Engineer: The target is a DUF1311 domain-containing protein from Dyella: MKTARLNTLLASLLLIGPAAAQVASYDCANAATSTERAICASPSLGRKDVMVTTYYDLLLHLKPATAGMAYREFDDRLRNEQRQFLATRNACGANTSCLEKSYDDRLAVLRKTVGRNAAVVFDRPTTP

The starting nanobody, numbered sequentially along its chain, is: QVQLVESGGGLVQAGGSLRLSCAASGNLDNLLAMGWYRQTPGSQRELVATIIAENGRFAGNTNYVDSVKGRFTISGDNAKNTVYLQMSSLKPEDTAVYYCNLNIALPDLYRSSEYWGQGTQVTVSS

A model of the two together, with the target as the first chain:
Amino acid sequence: MKTARLNTLLASLLLIGPAAAQVASYDCANAATSTERAICASPSLGRKDVMVTTYYDLLLHLKPATAGMAYREFDDRLRNEQRQFLATRNACGANTSCLEKSYDDRLAVLRKTVGRNAAVVFDRPTTP
Amino acid sequence: QVQLVESGGGLVQAGGSLRLSCAASGNLDNLLAMGWYRQTPGSQRELVATIIAENGRFAGNTNYVDSVKGRFTISGDNAKNTVYLQMSSLKPEDTAVYYCNLNIALPDLYRSSEYWGQGTQVTVSS
């Protein structure tokens, strides 16, 4: 009877199911740090990571035509704030509660920054 | 490109003290944080303490696992690129291999690299 071989093959197929890989702003199969792997293991953190990166990238592309030094100061501040977020985030290690707070705090800041800069993004109608 | 050298481990009686050191060398551009983890056989590495770097300098912002708060202190020496873990009131459950950890931002500012020391054994006897 070859019934045991068939059951073994079916069990093997069930074990080949998708890994617990989650969506993040980077390729989770190649996550390089313990913090990045922990983010990938949490659907909530992965979602928030994509949101943070999306807001950050949006703000990097807000470029007033003739802002001069004001735009450079904005860009420098944005990059410095993002670096500070990474430092705070990575100081959590793999602690999920610490990571959740870090991401929530960062999202609040980014959303506020987008709101303050909305006028730069939208054309204003000329006065008749 | 980054190397970490730990020192200061050893055998100590419960209630005693030890000071761990971790000297960092190599390219430390975009340093985010340094810290200490510990590991016992059969367990994952556990975060013990971290110190955040701001503009490449240790700024005093620190984080601790609850089990060591009030007993362990992490500090940094910017001139030596070295972090210390002062461990006081040691308990047998603090027995572990302690690893220094260092994180550096990648240019995209959403990914990072991490580096580990070789580990130093701390044994607390009752």
């Amino acid at each position: 009877m070859k019934t045991a071989r068939l059951n073994t093959l079916l069990a093997s197929l069930l074990l080949i199911g998708p890994a617990a890989a989650q969506v993040a702003s980077y390729d989770c199969a190649n996550a390089a740090t313990s913090t990045e792997r922990a983010i990938c293991a949490s659907p909530s953190l992965g979602r928030k990571d994509v949101m943070v990166t999306t807001y950050y990238d949006l703000l990097l592309h807000l470029k007033p035509a003739t802002a001069g030094m004001a735009y450079r100061e904005f860009d420098d501040r944005l990059r410095n704030e993002q670096r500070q977020f990474l430092a705070t985030r990575n100081a959590c290690g793999a602690n999920t509660s610490c990571l959740e707070k870090s991401y929530d705090d960062r999202l609040a800041v980014l959303r506020k920054t987008v709101g303050r800069n909305a006028a730069v993004v939208f054309d204003r109608p000329t006065t008749p | 490109q980054v190397q970490l050298v730990e020192s200061g481990g050893g055998l100590v009686q419960a209630g005693g003290s030890l000071r761990l050191s971790c000297a960092a060398s190599g390219n430390l551009d975009n340093l985010l944080a340094m810290g200490w983890y510990r590991q016992t056989p059969g367990s994952q590495r556990e975060l013990v303490a971290t110190i955040i770097a701001e503009n490449g300098r240790f700024a005093g912002n620190t984080n601790y696992v609850d089990s060591v708060k009030g007993r362990f202190t992490i500090s940094g020496d910017n001139a030596k690129n070295t972090v210390y873990l002062q461990m006081s009131s040691l308990k047998p459950e603090d027995t572990a291999v302690y690893y220094c950890n260092l994180n550096i931002a990648l240019p995209d500012l959403y990914r990072s690299s991490e580096y580990w020391g070789q580990g130093t054994q701390v044994t607390v006897s009752s």

Analyst: Every structure and outcome here reflects how a prediction model sees the interface, and none is a laboratory measurement.

Engineer: The first trial is A33G, in the binder's CDR1. What happens?

Analyst: Predicted affinity rises. The alanine only grazes target A87, and glycine makes no lasting contact, so the contacts don't explain the gain. Removing the methyl group may let the neighboring backbone settle differently. The A33G design becomes the template, the running best on which further mutations are made.

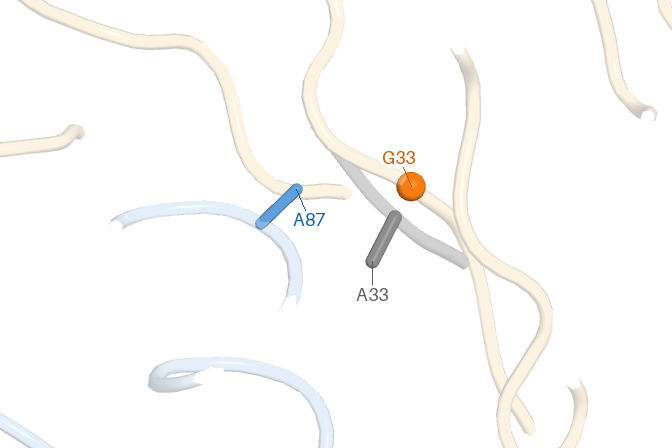
Binder mutation A33G beside target A87, with the old side chain gray, the new one orange and the target's residues blue. Here and below, any dashes link polar atoms that lie close in one sampled model; some don't hold up in repeat predictions, and the text doesn't count them.

Engineer: What about I52V, in CDR2?

Analyst: Predicted affinity is about the same. Isoleucine lies against A87, T88 and A91 on a target helix, while the shorter valine reaches only A87. The extra reach seems to count for little, and the template keeps I52.

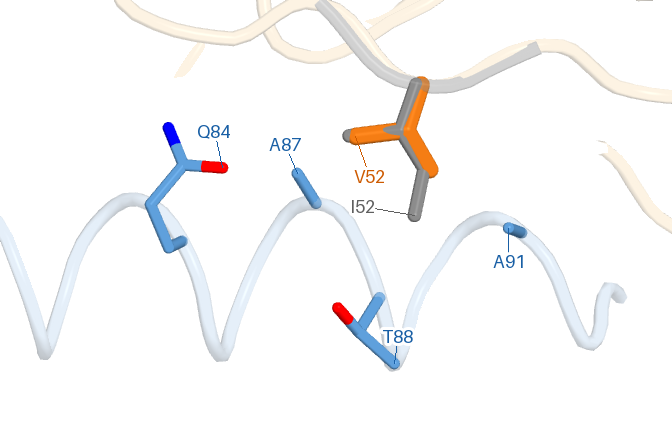
Binder mutation I52V with target Q84, A87, T88 and A91.

Engineer: How does N30D, in CDR1, fare?

Analyst: It leaves predicted affinity essentially unchanged. Asparagine just brushes target R83, whereas the negatively charged aspartate forms a salt bridge with it, and binder L109 also comes to rest against R83. The charge pair may only repay the cost of shedding water. The template stays as it is.

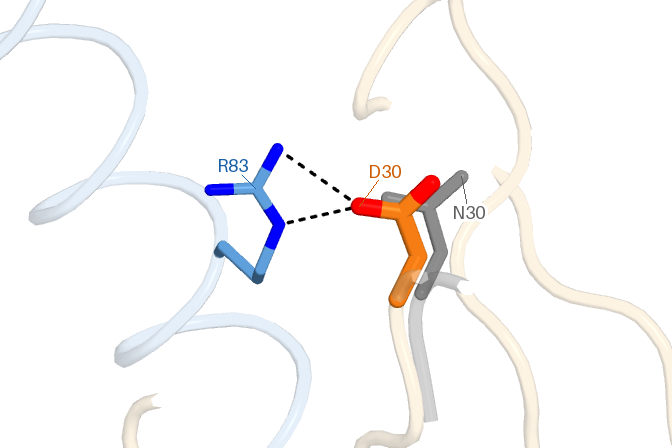
Binder mutation N30D beside target R83.

Engineer: Suppose CDR3 takes D108L, R111N and S112Q together.

Analyst: Predicted affinity falls steeply. In the template, binder D108 skims target Y56, binder R111 rests on target Y26, and binder S112 hydrogen-bonds to target E36 and N90. The variant cannot be placed on the target with confidence, so there are no new contacts to interpret. The mutations remove charges and enlarge a small polar residue, but this trial cannot apportion the blame. None is kept.

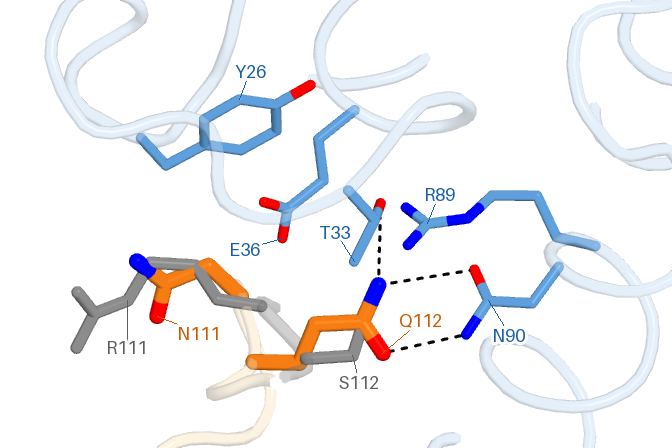
Binder mutations R111N and S112Q with target Y26, T33, E36, R89 and N90.

Engineer: And Y110F, also in CDR3?

Analyst: Predicted affinity holds level. Either ring sits against target T53 and Y56, and the backbone hydrogen bond to target R89 survives, although binder E54 loses its contact with target Q84. The tyrosine hydroxyl looks dispensable in this template, but with nothing gained, Y110 stays.

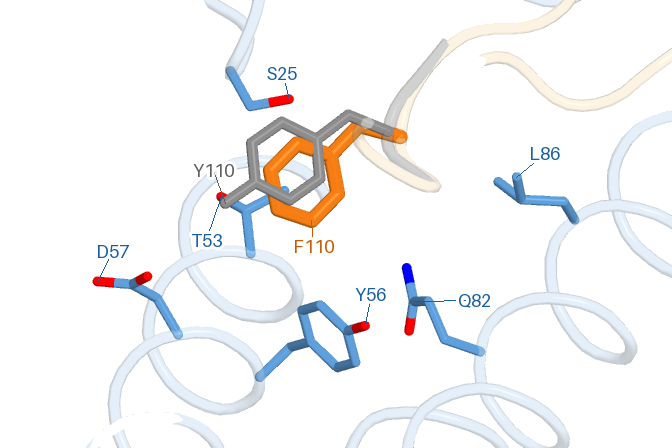
Binder mutation Y110F with target S25, T53, Y56, D57, Q82 and L86.

Engineer: What does E54S do in CDR2?

Analyst: It makes little difference to predicted affinity. Glutamate lies against target Q84, and the shorter serine hardly reaches it. That suggests neither this contact nor the negative charge contributes much. The template retains E54.

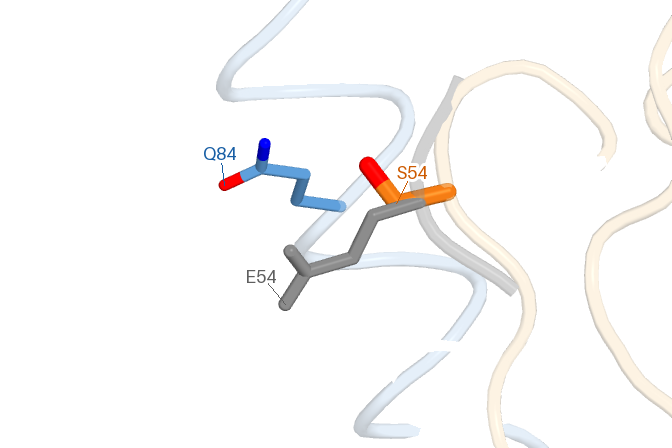
Binder mutation E54S beside target Q84.

Engineer: What about S112K by itself, in CDR3?

Analyst: Predicted affinity is far lower, and the variant has no reliable modelled position on the target. Serine hydrogen-bonds to target E36 through both backbone and side chain, and also to target N90. Lysine might seem a natural partner for a glutamate, but it is probably too long for the space that serine fills. S112 stays. Enlarging this residue may also have hurt in the triple mutation, though S112Q is not isolated there.

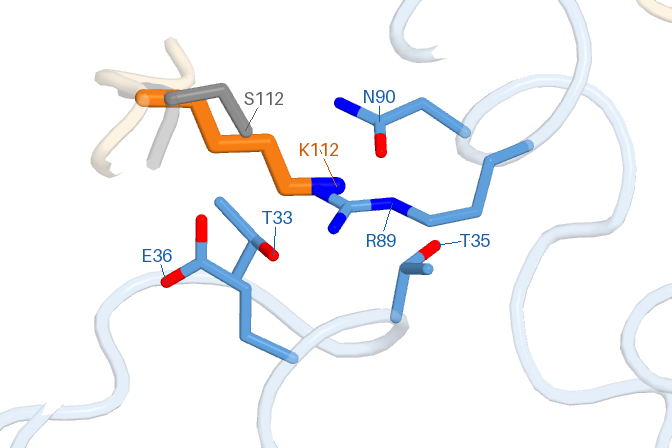
Binder mutation S112K, laid onto the template's pose, with target T33, T35, E36, R89 and N90.

Engineer: Next is L109S, in the same loop.

Analyst: Predicted affinity falls. Leucine nestles among target Y56, R79, Q82 and L86, with a backbone hydrogen bond to Q82. Serine keeps that bond but packs only against Y56. Nearby, binder R111 gains contact with target E36, while binder S112 loses a hydrogen bond to it. A small polar side chain probably cannot cover the nonpolar surface offered by the target's ring, leucine and long side-chain stems. The template keeps L109.

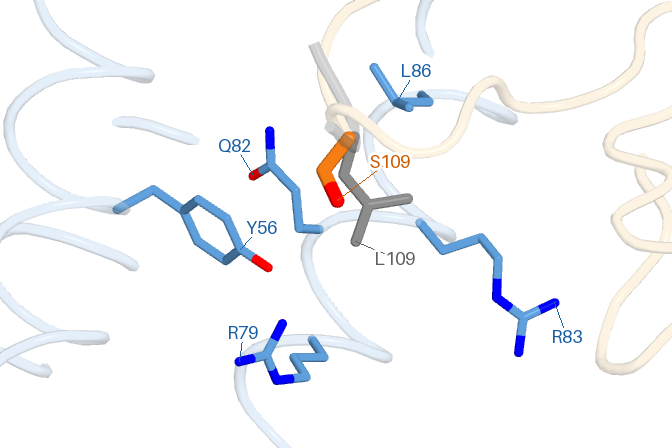
Binder mutation L109S with target Y56, R79, Q82, R83 and L86.

Engineer: How about A53S, in CDR2?

Analyst: There is no appreciable shift in predicted affinity. Alanine has only glancing contact with target Q84 and A87, and serine only with A87. The added hydroxyl finds no hydrogen-bond partner on the target, and the mutation is not carried forward.

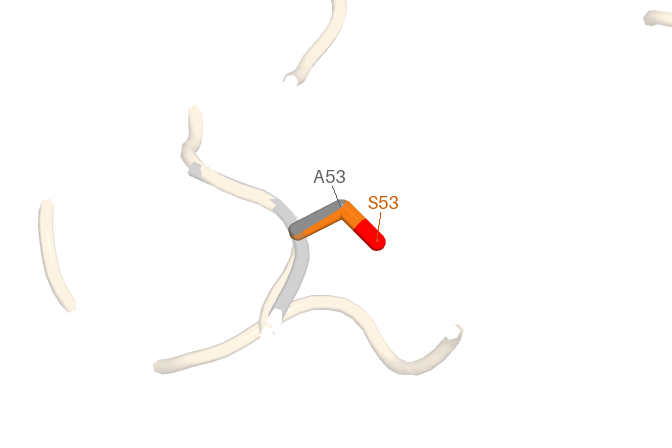
Binder mutation A53S, with no target residue near enough to be drawn.

Engineer: What does the L109H trial show?

Analyst: Predicted affinity is lower than the template's. Histidine preserves the backbone bond to target Q82 and still leans on Y56 and R79, but gives up leucine's packing against Q82 and L86. Taken with serine, this suggests that bulk alone is insufficient, and that a flat, polar ring suits the site less than a branched hydrocarbon. Leucine remains.

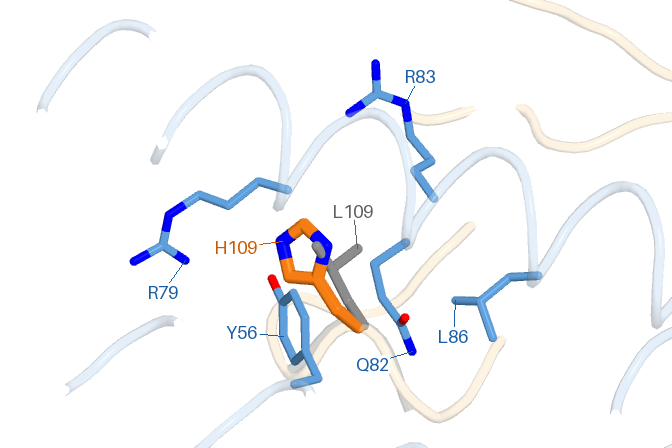
Binder mutation L109H with target Y56, R79, Q82, R83 and L86.

Engineer: Now take N30D in CDR1, with I104E and L106G in CDR3.

Analyst: Predicted affinity is higher, and this design becomes the template, with A33G still in place. Binder residue 30 only brushes target R83 before and after, and neither 104 nor 106 holds a steady target contact in either form.

The contact changes lie elsewhere in CDR3. Binder D108 gains a backbone hydrogen bond to target Y56 and a salt bridge with target R79, and binder L109 adds packing against target R83. Meanwhile, binder Y110 loses its backbone bond to target R89, and binder S112 its bonds to target E36. The loop appears to reseat, perhaps helped by glycine's flexibility. N30D alone was neutral, which hints at a role for the CDR3 mutations, but no single one can be credited.

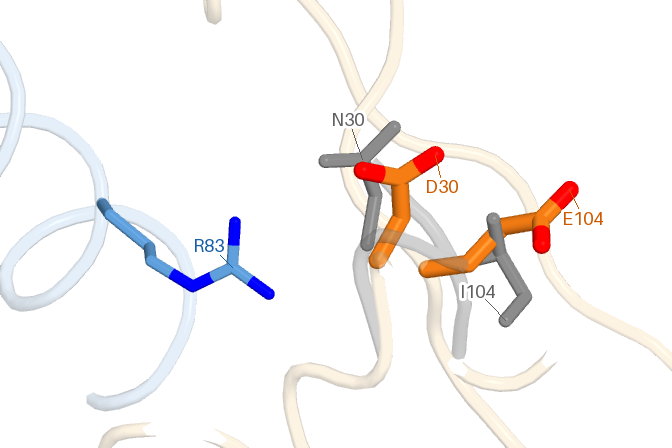
Binder mutations N30D and I104E, shown with target R83.

Engineer: On that template, what does D30E do?

Analyst: Predicted affinity stays about where it is. Glutamate's longer side chain makes a salt bridge with target R83, which aspartate scarcely reaches here. As in the N30D trial, pairing with this arginine brings no evident benefit, so D30 is retained.

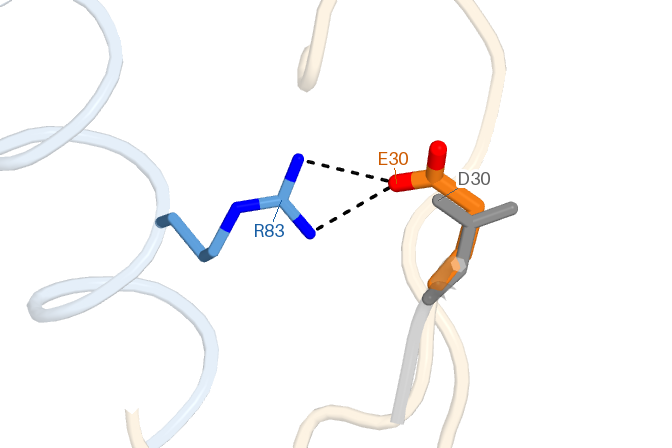
Binder mutation D30E beside target R83.

Engineer: And D30G, E54S and Y110F together, one in each CDR?

Analyst: Predicted affinity falls sharply, and the template is unchanged. Binder residue 30 still just grazes target R83, and residue 54 goes from no steady contact to a faint one with target Q84. Binder Y110 in this template lies against target T53, Y56, D57 and L60 and hydrogen-bonds to D57, whereas phenylalanine keeps only T53 and Y56.

Binder D108 also loses its bonds to target Y56 and R79. Binder S112 trades its bond to target R89 for a backbone bond to target E36, against which binder R111 now packs. The tyrosine hydroxyl may help hold the reseated loop, which would explain why it was dispensable earlier. Still, the mutations are not separated here, and glycine at 30 could contribute.

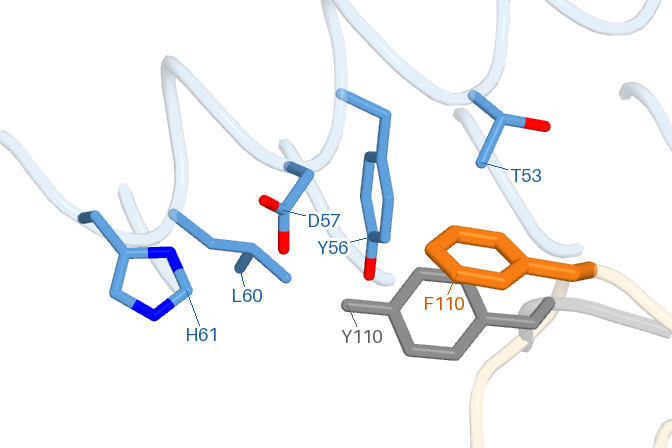
Binder mutation Y110F with target T53, Y56, D57, L60 and H61.

Engineer: What happens with L109Q, in CDR3?

Analyst: The result is lower predicted affinity. Leucine in this template fits against target R79, Q82, R83 and L86. Glutamine holds on to just Q82 and R83, and the backbone hydrogen bond to Q82 disappears. Like serine and histidine, it is more polar than leucine and loses target L86, which supports a preference for hydrophobic packing here. L109 stays.

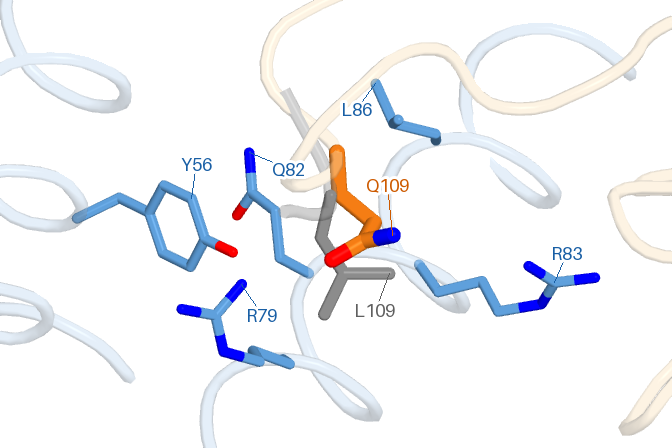
Binder mutation L109Q with target Y56, R79, Q82, R83 and L86.

Engineer: And next door, D108A?

Analyst: Predicted affinity is much the same. Alanine keeps the backbone hydrogen bond to target Y56 but cannot form the salt bridge with target R79. That bridge therefore seems an unlikely explanation for the earlier rise when it appeared, or the fall when it vanished. The template keeps D108.

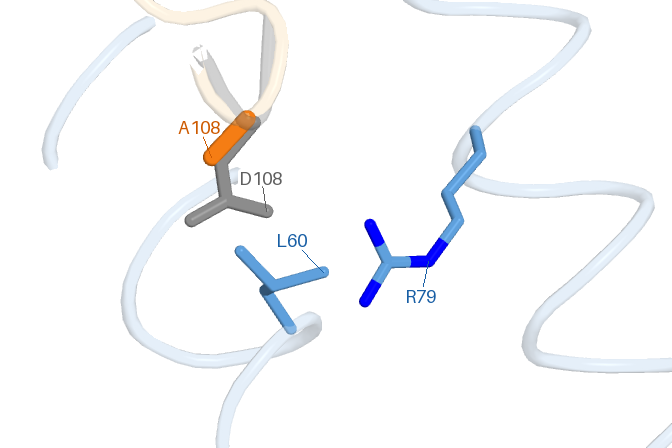
Binder mutation D108A with target L60 and R79.

Engineer: Which design is best overall?

Analyst: The one carrying N30D, A33G, I104E and L106G. Its modelled interface is confident, and its predicted affinity is far higher than the starting design's. Its sequence is: QVQLVESGGGLVQAGGSLRLSCAASGNLDDLLGMGWYRQTPGSQRELVATIIAENGRFAGNTNYVDSVKGRFTISGDNAKNTVYLQMSSLKPEDTAVYYCNLNEAGPDLYRSSEYWGQGTQVTVSS

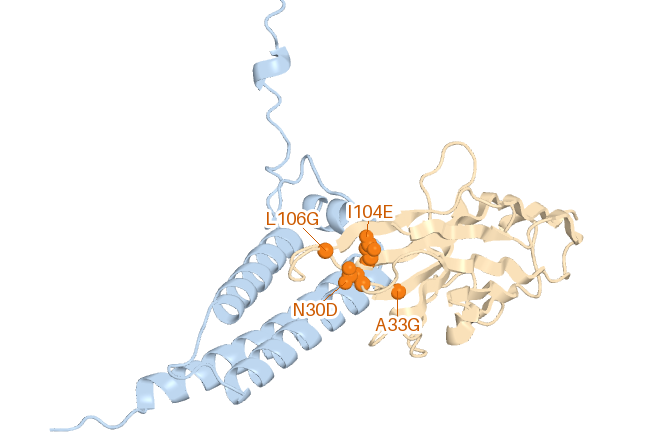
The whole final complex, with the target pale blue, the binder pale orange and the side chains that differ from the start as orange spheres.

Engineer: What does this target want from a binder?

Analyst: The predictions favor an interface centered on CDR3. At binder 109 they favor hydrophobic leucine against target R79, Q82, R83 and L86. At 112 they favor a small serine, hydrogen-bonding to target R89 and N90. At 110, an aromatic ring covers target T53 and Y56, and tyrosine is the safer choice once its hydroxyl can reach target D57.

Around these, binder R111 meets target Y26, N30 and E36, binder E114 meets target T33 and S34, and binder N103 bonds to target N90. Binder L32 and I52 lay nonpolar side chains along the target helix from R83 to A91, while binder T50 and N63 bond to the backbone of A91. Of these supporting positions, only 52 is varied alone, and it tolerates valine.

The predictions also favor glycine at binder 33 and the combination of D30, E104 and G106, although these hardly touch the target. They give little reward for salt bridges from binder 30 or 108. They argue against polar replacements at 109, against a long side chain such as lysine at 112, and against assuming that mutations neutral in one template will be harmless when combined in another.